An arginine on a loop of the Heme NO-binding protein offers a positive charge beside an otherwise largely hydrophobic site. Our binder, a small three-helix protein, meets this target mainly through its first helix. None of these binders has been made or assayed, so structures and binding effects alike are predictions.

Target: MYGLVNRALEELIIEKYGEEKWAETRKKARVEVEAFISNEPYPDDVTYHLVGAAHDILGFRVSDLMHEFGVRWMTKTAQENFGALLRAAGASLKEFLLNLPQFHAKVQLIYPKLRPPEFKCSDVGEDSLRLHYFSYRPGLVDFVAGLLDGLGEVYGALVTVTLLEAKAKGADHDVFEVKWISRAKSP

Starting binder: SSLFREMLLFMKEFGYALILPYATEEELKEVKEIVKKMEDAKTDEEAQRILDNFFGRLGRKINNR

Backbone model:
Amino acid sequence: MYGLVNRALEELIIEKYGEEKWAETRKKARVEVEAFISNEPYPDDVTYHLVGAAHDILGFRVSDLMHEFGVRWMTKTAQENFGALLRAAGASLKEFLLNLPQFHAKVQLIYPKLRPPEFKCSDVGEDSLRLHYFSYRPGLVDFVAGLLDGLGEVYGALVTVTLLEAKAKGADHDVFEVKWISRAKSP
Amino acid sequence: SSLFREMLLFMKEFGYALILPYATEEELKEVKEIVKKMEDAKTDEEAQRILDNFFGRLGRKINNR
């Protein structure tokens, strides 16, 4: 796996529990790498040992970790690489979510072999909607929920995400209820 | 594929979806050429690296434009 996964875990643990808990996690995982380089590949078992140690020491579940990776990707990685493009996609959280279907449709016209996640909206209210999530990639609902919470931070909205229907439980696809409280921000 | 690998692939595909609508016609020609090179790569790690390097560069170029 690329070092960005291991760095995100390191940063998460340091932020929430401090450097001492990170050092304890590294020691338990028997990871001798002192600094991860984001674009460098590392053995997959380095990541698994770190996640296992974090679970044993800190009580992290993989679902909580996936959610936090989603938040951090949206608030850090995506902003650093695509921040202006994200803001161009929507001036508000609601506008961004309503525009998501058009991104998938446009990519299919430009390059049909690229298979991005597909989103559709329904039950659109003033401060809520249902977000339909379609992907051939299994097991990412917690990560997507984290992306949505992170998107709330980007737009200054307090977001609540609830999984209403789960593909993993036999539904056709995953459906999230997304509710928000927008904070007025002056430029 | 592991859960973390699926997550990384999602992040790349979603990132591509954000940048491709804003690419010029010349940049889209580059995308097609890079995908061809990626398809001809000998390993998945090589293919991944080719794709990441290109879209990272293109994404920053478009974002800063």

Every change is in the binder. Each variant is built on the working design, the best so far, and compared with it.

## L9D and V35A

Binder Leu9 rests against that arginine, target Arg137, and Val35 against target Tyr111. Are L9D and V35A expected to raise affinity?

No, little difference is expected, and the starting design stays. Asp9 forms a salt bridge with Arg137, while Ala35 nearly loses Tyr111. The gain and loss may cancel.

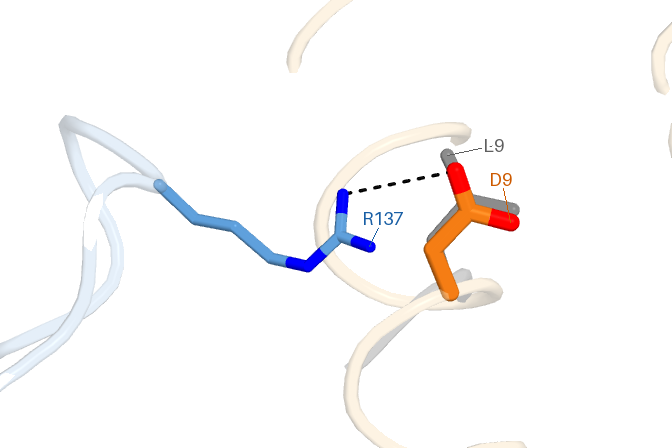
L9D beside target Arg137, with the old side chain gray, the new one orange and target residues blue. In every panel, a dashed line is a polar contact in that particular model; a bond that most other predictions lack is treated as absent in the text.

## A17S and Y22F

Binder Ala17 touches target Pro116, and Tyr22 touches target Leu85. Is the A17S/Y22F variant worth making for tighter binding?

Yes, it is predicted to bind better and becomes the working design. Ser17 keeps Pro116, while Phe22 adds target Ala88, Ala89 and Phe103. The ring may settle more easily into this nonpolar patch without its hydroxyl, though either change could be responsible.

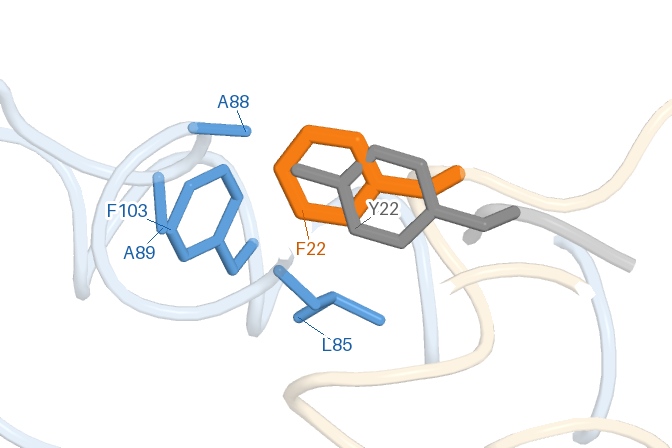
Y22F with target Leu85, Ala88, Ala89 and Phe103.

## L9F and L28Q

Binder Leu9 lies against target Arg137, and Leu28 against target Ile110. Could L9F and L28Q tighten the hold?

Yes, the modelled hold is tighter, and both carry forward. Each new residue keeps the same partner, so the contacts explain little. An aromatic face can stack against arginine, which may favor Phe9.

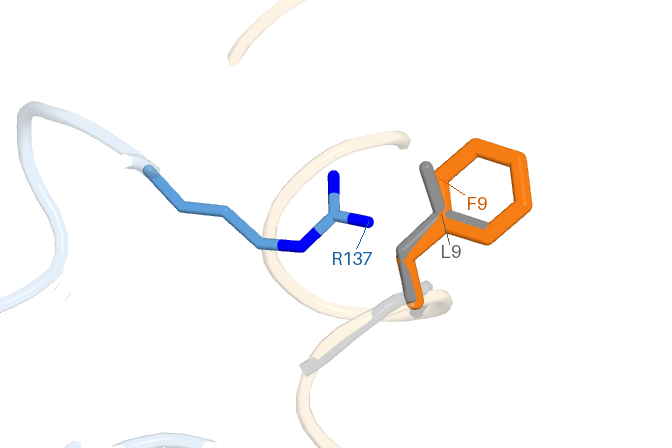
L9F beside target Arg137.

## P21I and I62M

Binder Pro21 meets target Phe103, Lys106 and Val107, and Ile62 meets target Leu85. Is the P21I/I62M variant an improvement or a regression?

It is a predicted regression, so we drop it. Met62 keeps Leu85. Ile21 gains a backbone hydrogen bond to Lys106 but packs only against Phe103. Proline's compact ring may fit this spot better.

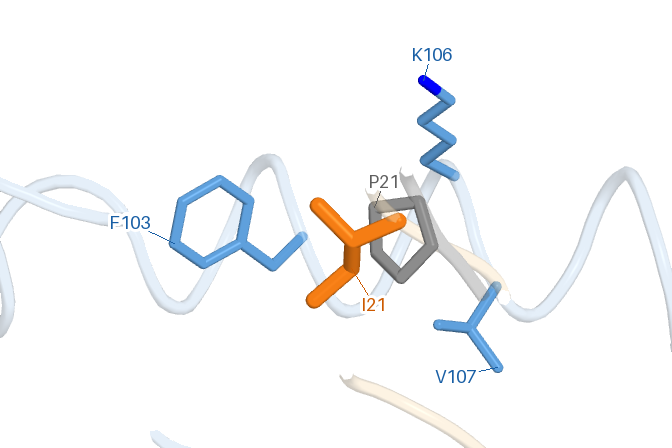
P21I with target Phe103, Lys106 and Val107.

## F10I and V35I

Binder Phe10 fills a pocket of target Pro117, Tyr133, Leu140, Phe143, Val144 and Leu147, while Val35 touches target Tyr111. Should F10I and V35I increase affinity?

No, a large decrease is expected, and neither is kept. Ile35 retains Tyr111, but Ile10 falls short of Val144 and Leu147. Branching close to the backbone may suit the pocket and the helix poorly, although V35I could share the blame.

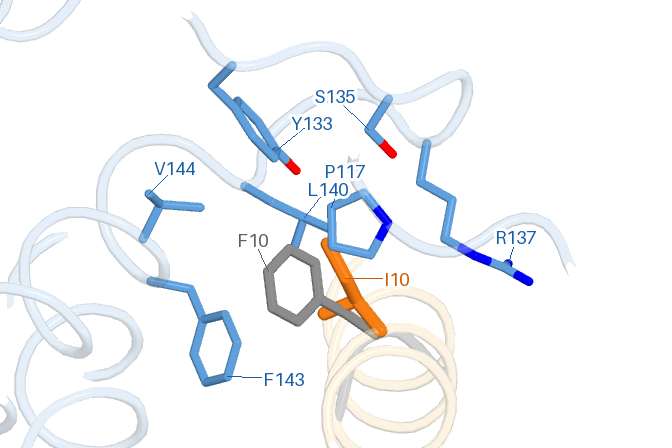
F10I among target Pro117, Tyr133, Leu140, Phe143 and Val144.

## M11I and L20F

Binder Met11 contacts target Trp73 and Phe143, and Leu20 contacts target Val107, Ile110 and Tyr111. Would the M11I/L20F variant be worth synthesizing?

No, it is predicted to bind worse, and the working design stands. Ile11 keeps both partners, while Phe20 trades Tyr111 for target Lys106. Nearby binder residues lose contacts too, suggesting that the larger ring disturbs the fit.

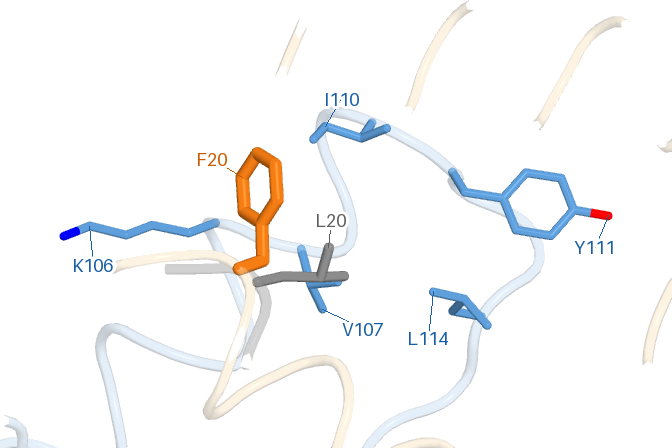
L20F with target Lys106, Val107, Ile110 and Tyr111.

## M11V and N63M

Binder Met11 sits against target Trp73 and Phe143, and Asn63 hydrogen-bonds to the backbone of target Gly83, Ala84 and Leu85. Might M11V and N63M give a firmer grip?

No, the computed grip stays similar, and we keep neither. Val11 retains its partners. Met63 gives up the hydrogen bonds and packs against target Asn81, Phe82 and Leu85, perhaps an even exchange.

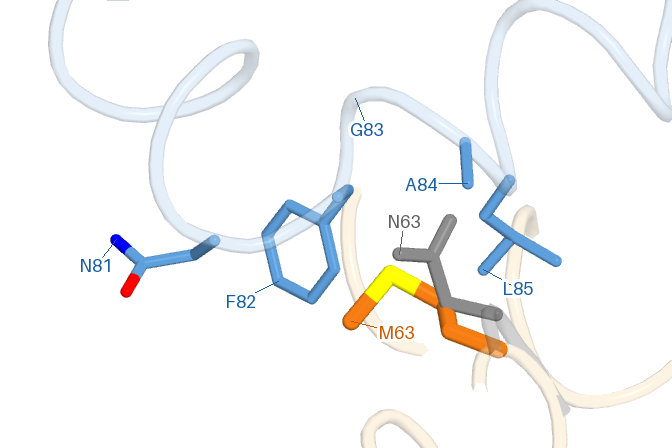
N63M beside target Asn81 through Leu85.

## F22M and E39N

Binder Phe22 covers target Leu85, Ala88, Ala89 and Phe103, while Glu39 only grazes target Lys113. Is the F22M/E39N variant a step forward or back?

It is a long step back in predicted binding and is discarded. Met22 keeps only Leu85, and Asn39 has no lasting contact. This patch may prefer a broad ring, though the lost charge could also matter.

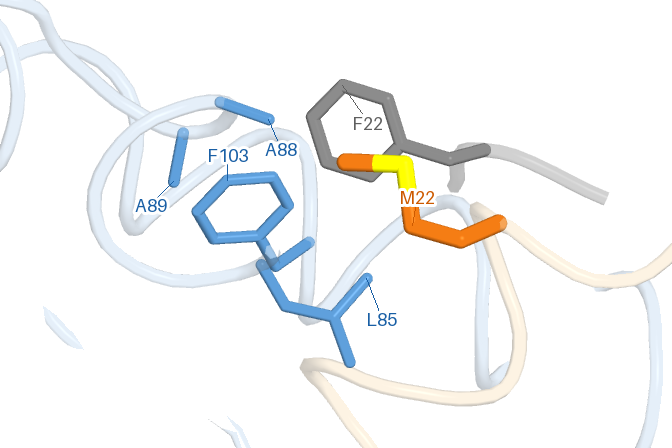
F22M with target Leu85, Ala88, Ala89 and Phe103.

## F10Y and P21R

Binder Phe10 occupies its hydrophobic pocket, and Pro21 touches target Phe103, Lys106 and Val107. Are F10Y and P21R expected to strengthen binding?

No, much weaker binding is expected, so both are dropped. Tyr10 keeps every pocket contact, but burying a hydroxyl may be costly. Arg21 retains only Phe103 and may be repelled by Lys106.

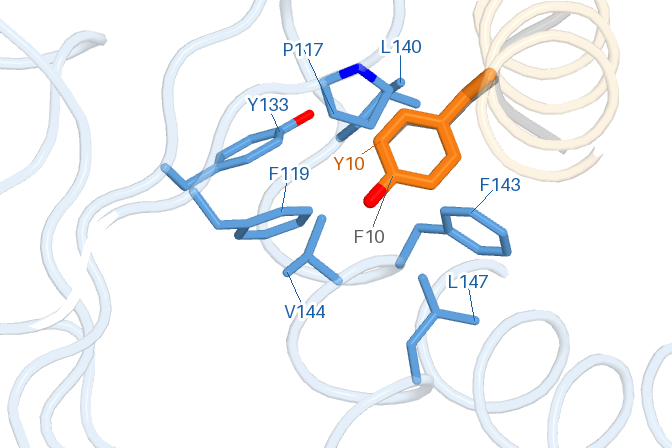
F10Y among target Pro117, Tyr133, Leu140, Phe143, Val144 and Leu147.

## E13N and L20I

Binder Glu13 touches target Leu114 and Pro116 and forms a salt bridge with Arg137. Leu20 meets target Val107, Ile110 and Tyr111. Is the E13N/L20I variant worth making?

No, its predicted binding is far worse, and we set it aside. Asn13 touches only target Arg115, Ile20 loses Ile110, and binder Glu6 loses its own bridge to Arg137. Asparagine may be too short for this loop, though L20I could contribute.

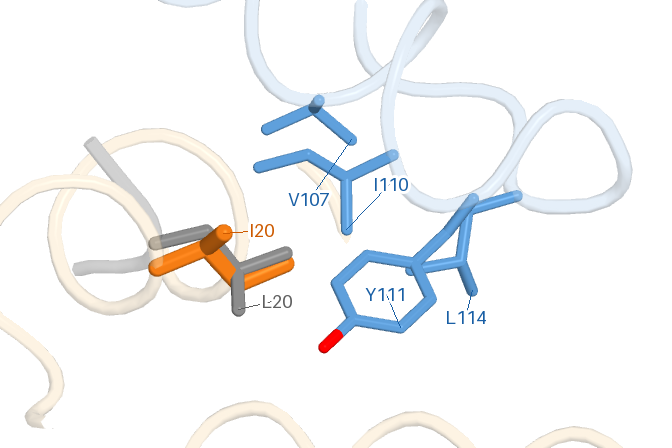
L20I with target Val107, Ile110, Tyr111 and Leu114.

## E13L and V35I

Binder Glu13 lies along target Leu114 and Pro116 and pairs with Arg137, while Val35 touches target Tyr111. Could E13L and V35I tighten the hold?

No, the modelled hold is far looser, and neither carries forward. Leu13 keeps the packing without the salt bridge, and Ile35 shifts to Leu114. The loop may need a polar partner, but V35I has now appeared in both this large loss and an earlier one.

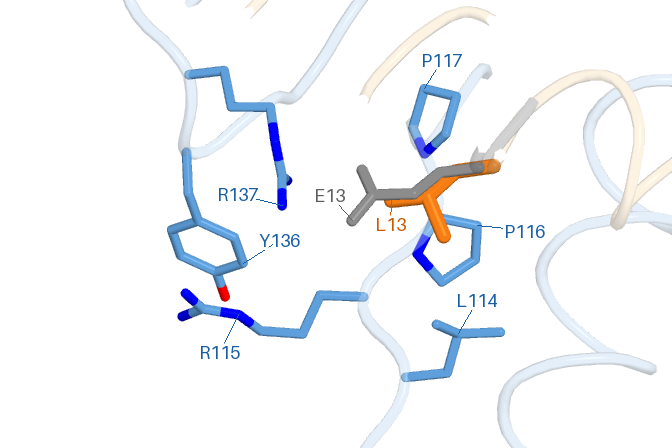
E13L with target Leu114, Arg115, Pro116 and Arg137.

## M11Q and K12L

Binder Met11 touches target Trp73 and Phe143, while Lys12 has no stable target contact. Is the M11Q/K12L variant an improvement or a regression?

It is a predicted improvement and becomes the working design. Gln11 keeps both partners, and Leu12 stays clear of the target. Binder Glu13 gains a hydrogen bond to the backbone of target Arg115, while binder Arg5 loses its bridge to target Asp44. The helix may sit slightly differently, but the contacts do not single out either change.

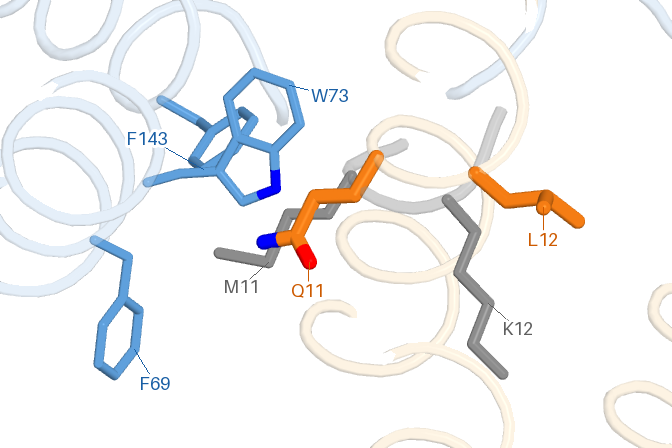
M11Q and K12L with target Phe69, Trp73 and Phe143.

## F10M and Q48L

Binder Phe10 reaches target Val144 and Leu147 in its pocket, and Gln48 touches target Tyr2. Should F10M and Q48L raise affinity?

No, it is expected to stay level, so the working design remains. Leu48 moves to target Leu4. Met10 loses Val144 and Leu147 just as isoleucine did, so those contacts alone cannot explain the earlier loss. Flexible methionine may adapt better to the pocket.

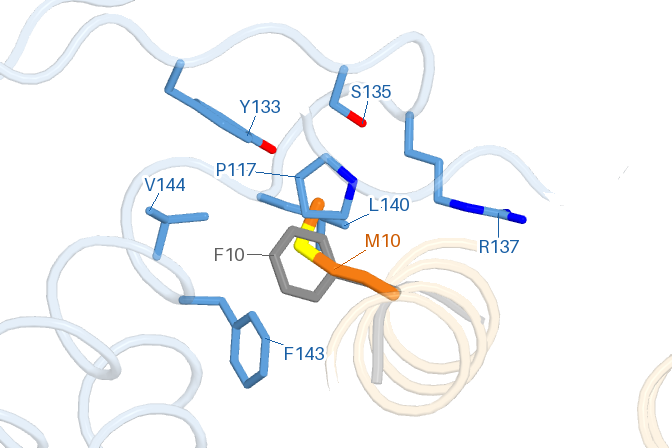
F10M among target Pro117, Tyr133, Leu140, Phe143 and Val144.

## E13Q and R49F

Binder Glu13 bonds to target Arg137 and the Arg115 backbone, and Arg49 hydrogen-bonds to target Tyr2. Does the E13Q/R49F variant merit synthesis?

Probably not; predicted binding looks unchanged, and we keep neither. Phe49 leaves the target. Gln13 loses the salt bridge but hydrogen-bonds to the backbone of target Leu114 and Arg115. Length and polarity therefore seem to matter more here than charge.

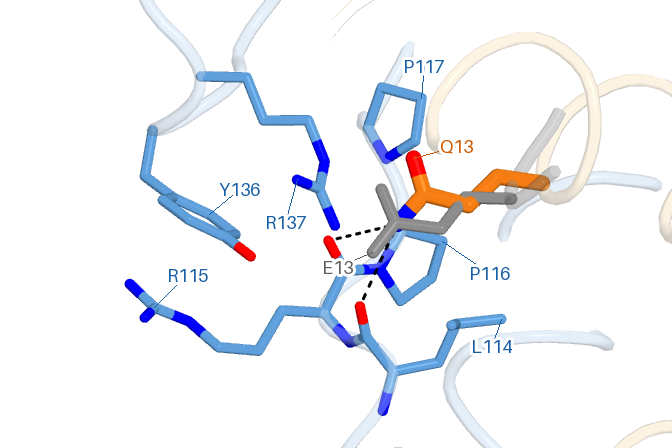
E13Q with target Leu114, Arg115, Pro116, Pro117 and Arg137.

## F22Y and V35K

Binder Phe22 now touches only target Leu85, and Val35 just brushes target Leu114. Could F22Y and V35K give a tighter hold?

No, the computed hold stays similar, and neither is adopted. Tyr22 keeps Leu85, while Lys35 brings a like charge near target Arg137. Either ring seems acceptable at 22, which cautions against crediting the earlier gain to Y22F alone.

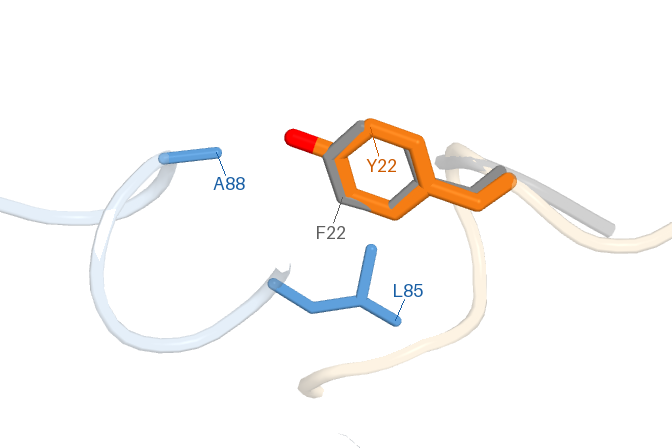
F22Y with target Leu85 and Ala88.

## What the target wants

The best design carries L9F, M11Q, K12L, A17S, Y22F and L28Q. It is predicted to bind far better than the start, with a confidently modelled interface.

Final binder: SSLFREMLFFQLEFGYSLILPFATEEEQKEVKEIVKKMEDAKTDEEAQRILDNFFGRLGRKINNR

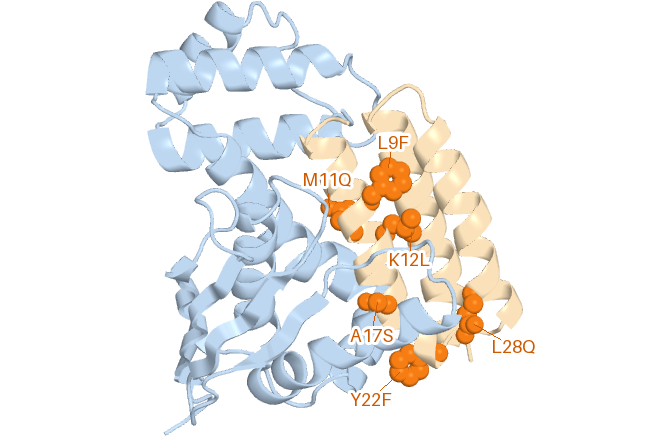
The final complex, with the target pale blue, the binder pale orange and side chains that differ from the start as orange spheres.

The predictions favor a hydrophobic face on the first helix. Binder Leu3, Phe4 and Met7 gather around target Met66, and Phe14 meets target Trp73 and Leu100, though none of these was varied. Position 10 suits phenylalanine, or possibly methionine, in the pocket by target Phe143. Position 22 suits an aromatic ring against target Leu85, and Leu20 and Pro21 appear best left alone.

Near target Arg137, the predictions favor a long polar side chain at binder position 13, either glutamate or glutamine, accompanied by Glu6 and Phe9. Glutamine is accepted at 11.

They discourage isoleucine or tyrosine at 10, asparagine or leucine at 13, methionine at 22 and isoleucine at 35. Because every variant pairs changes, each of these preferences remains an inference.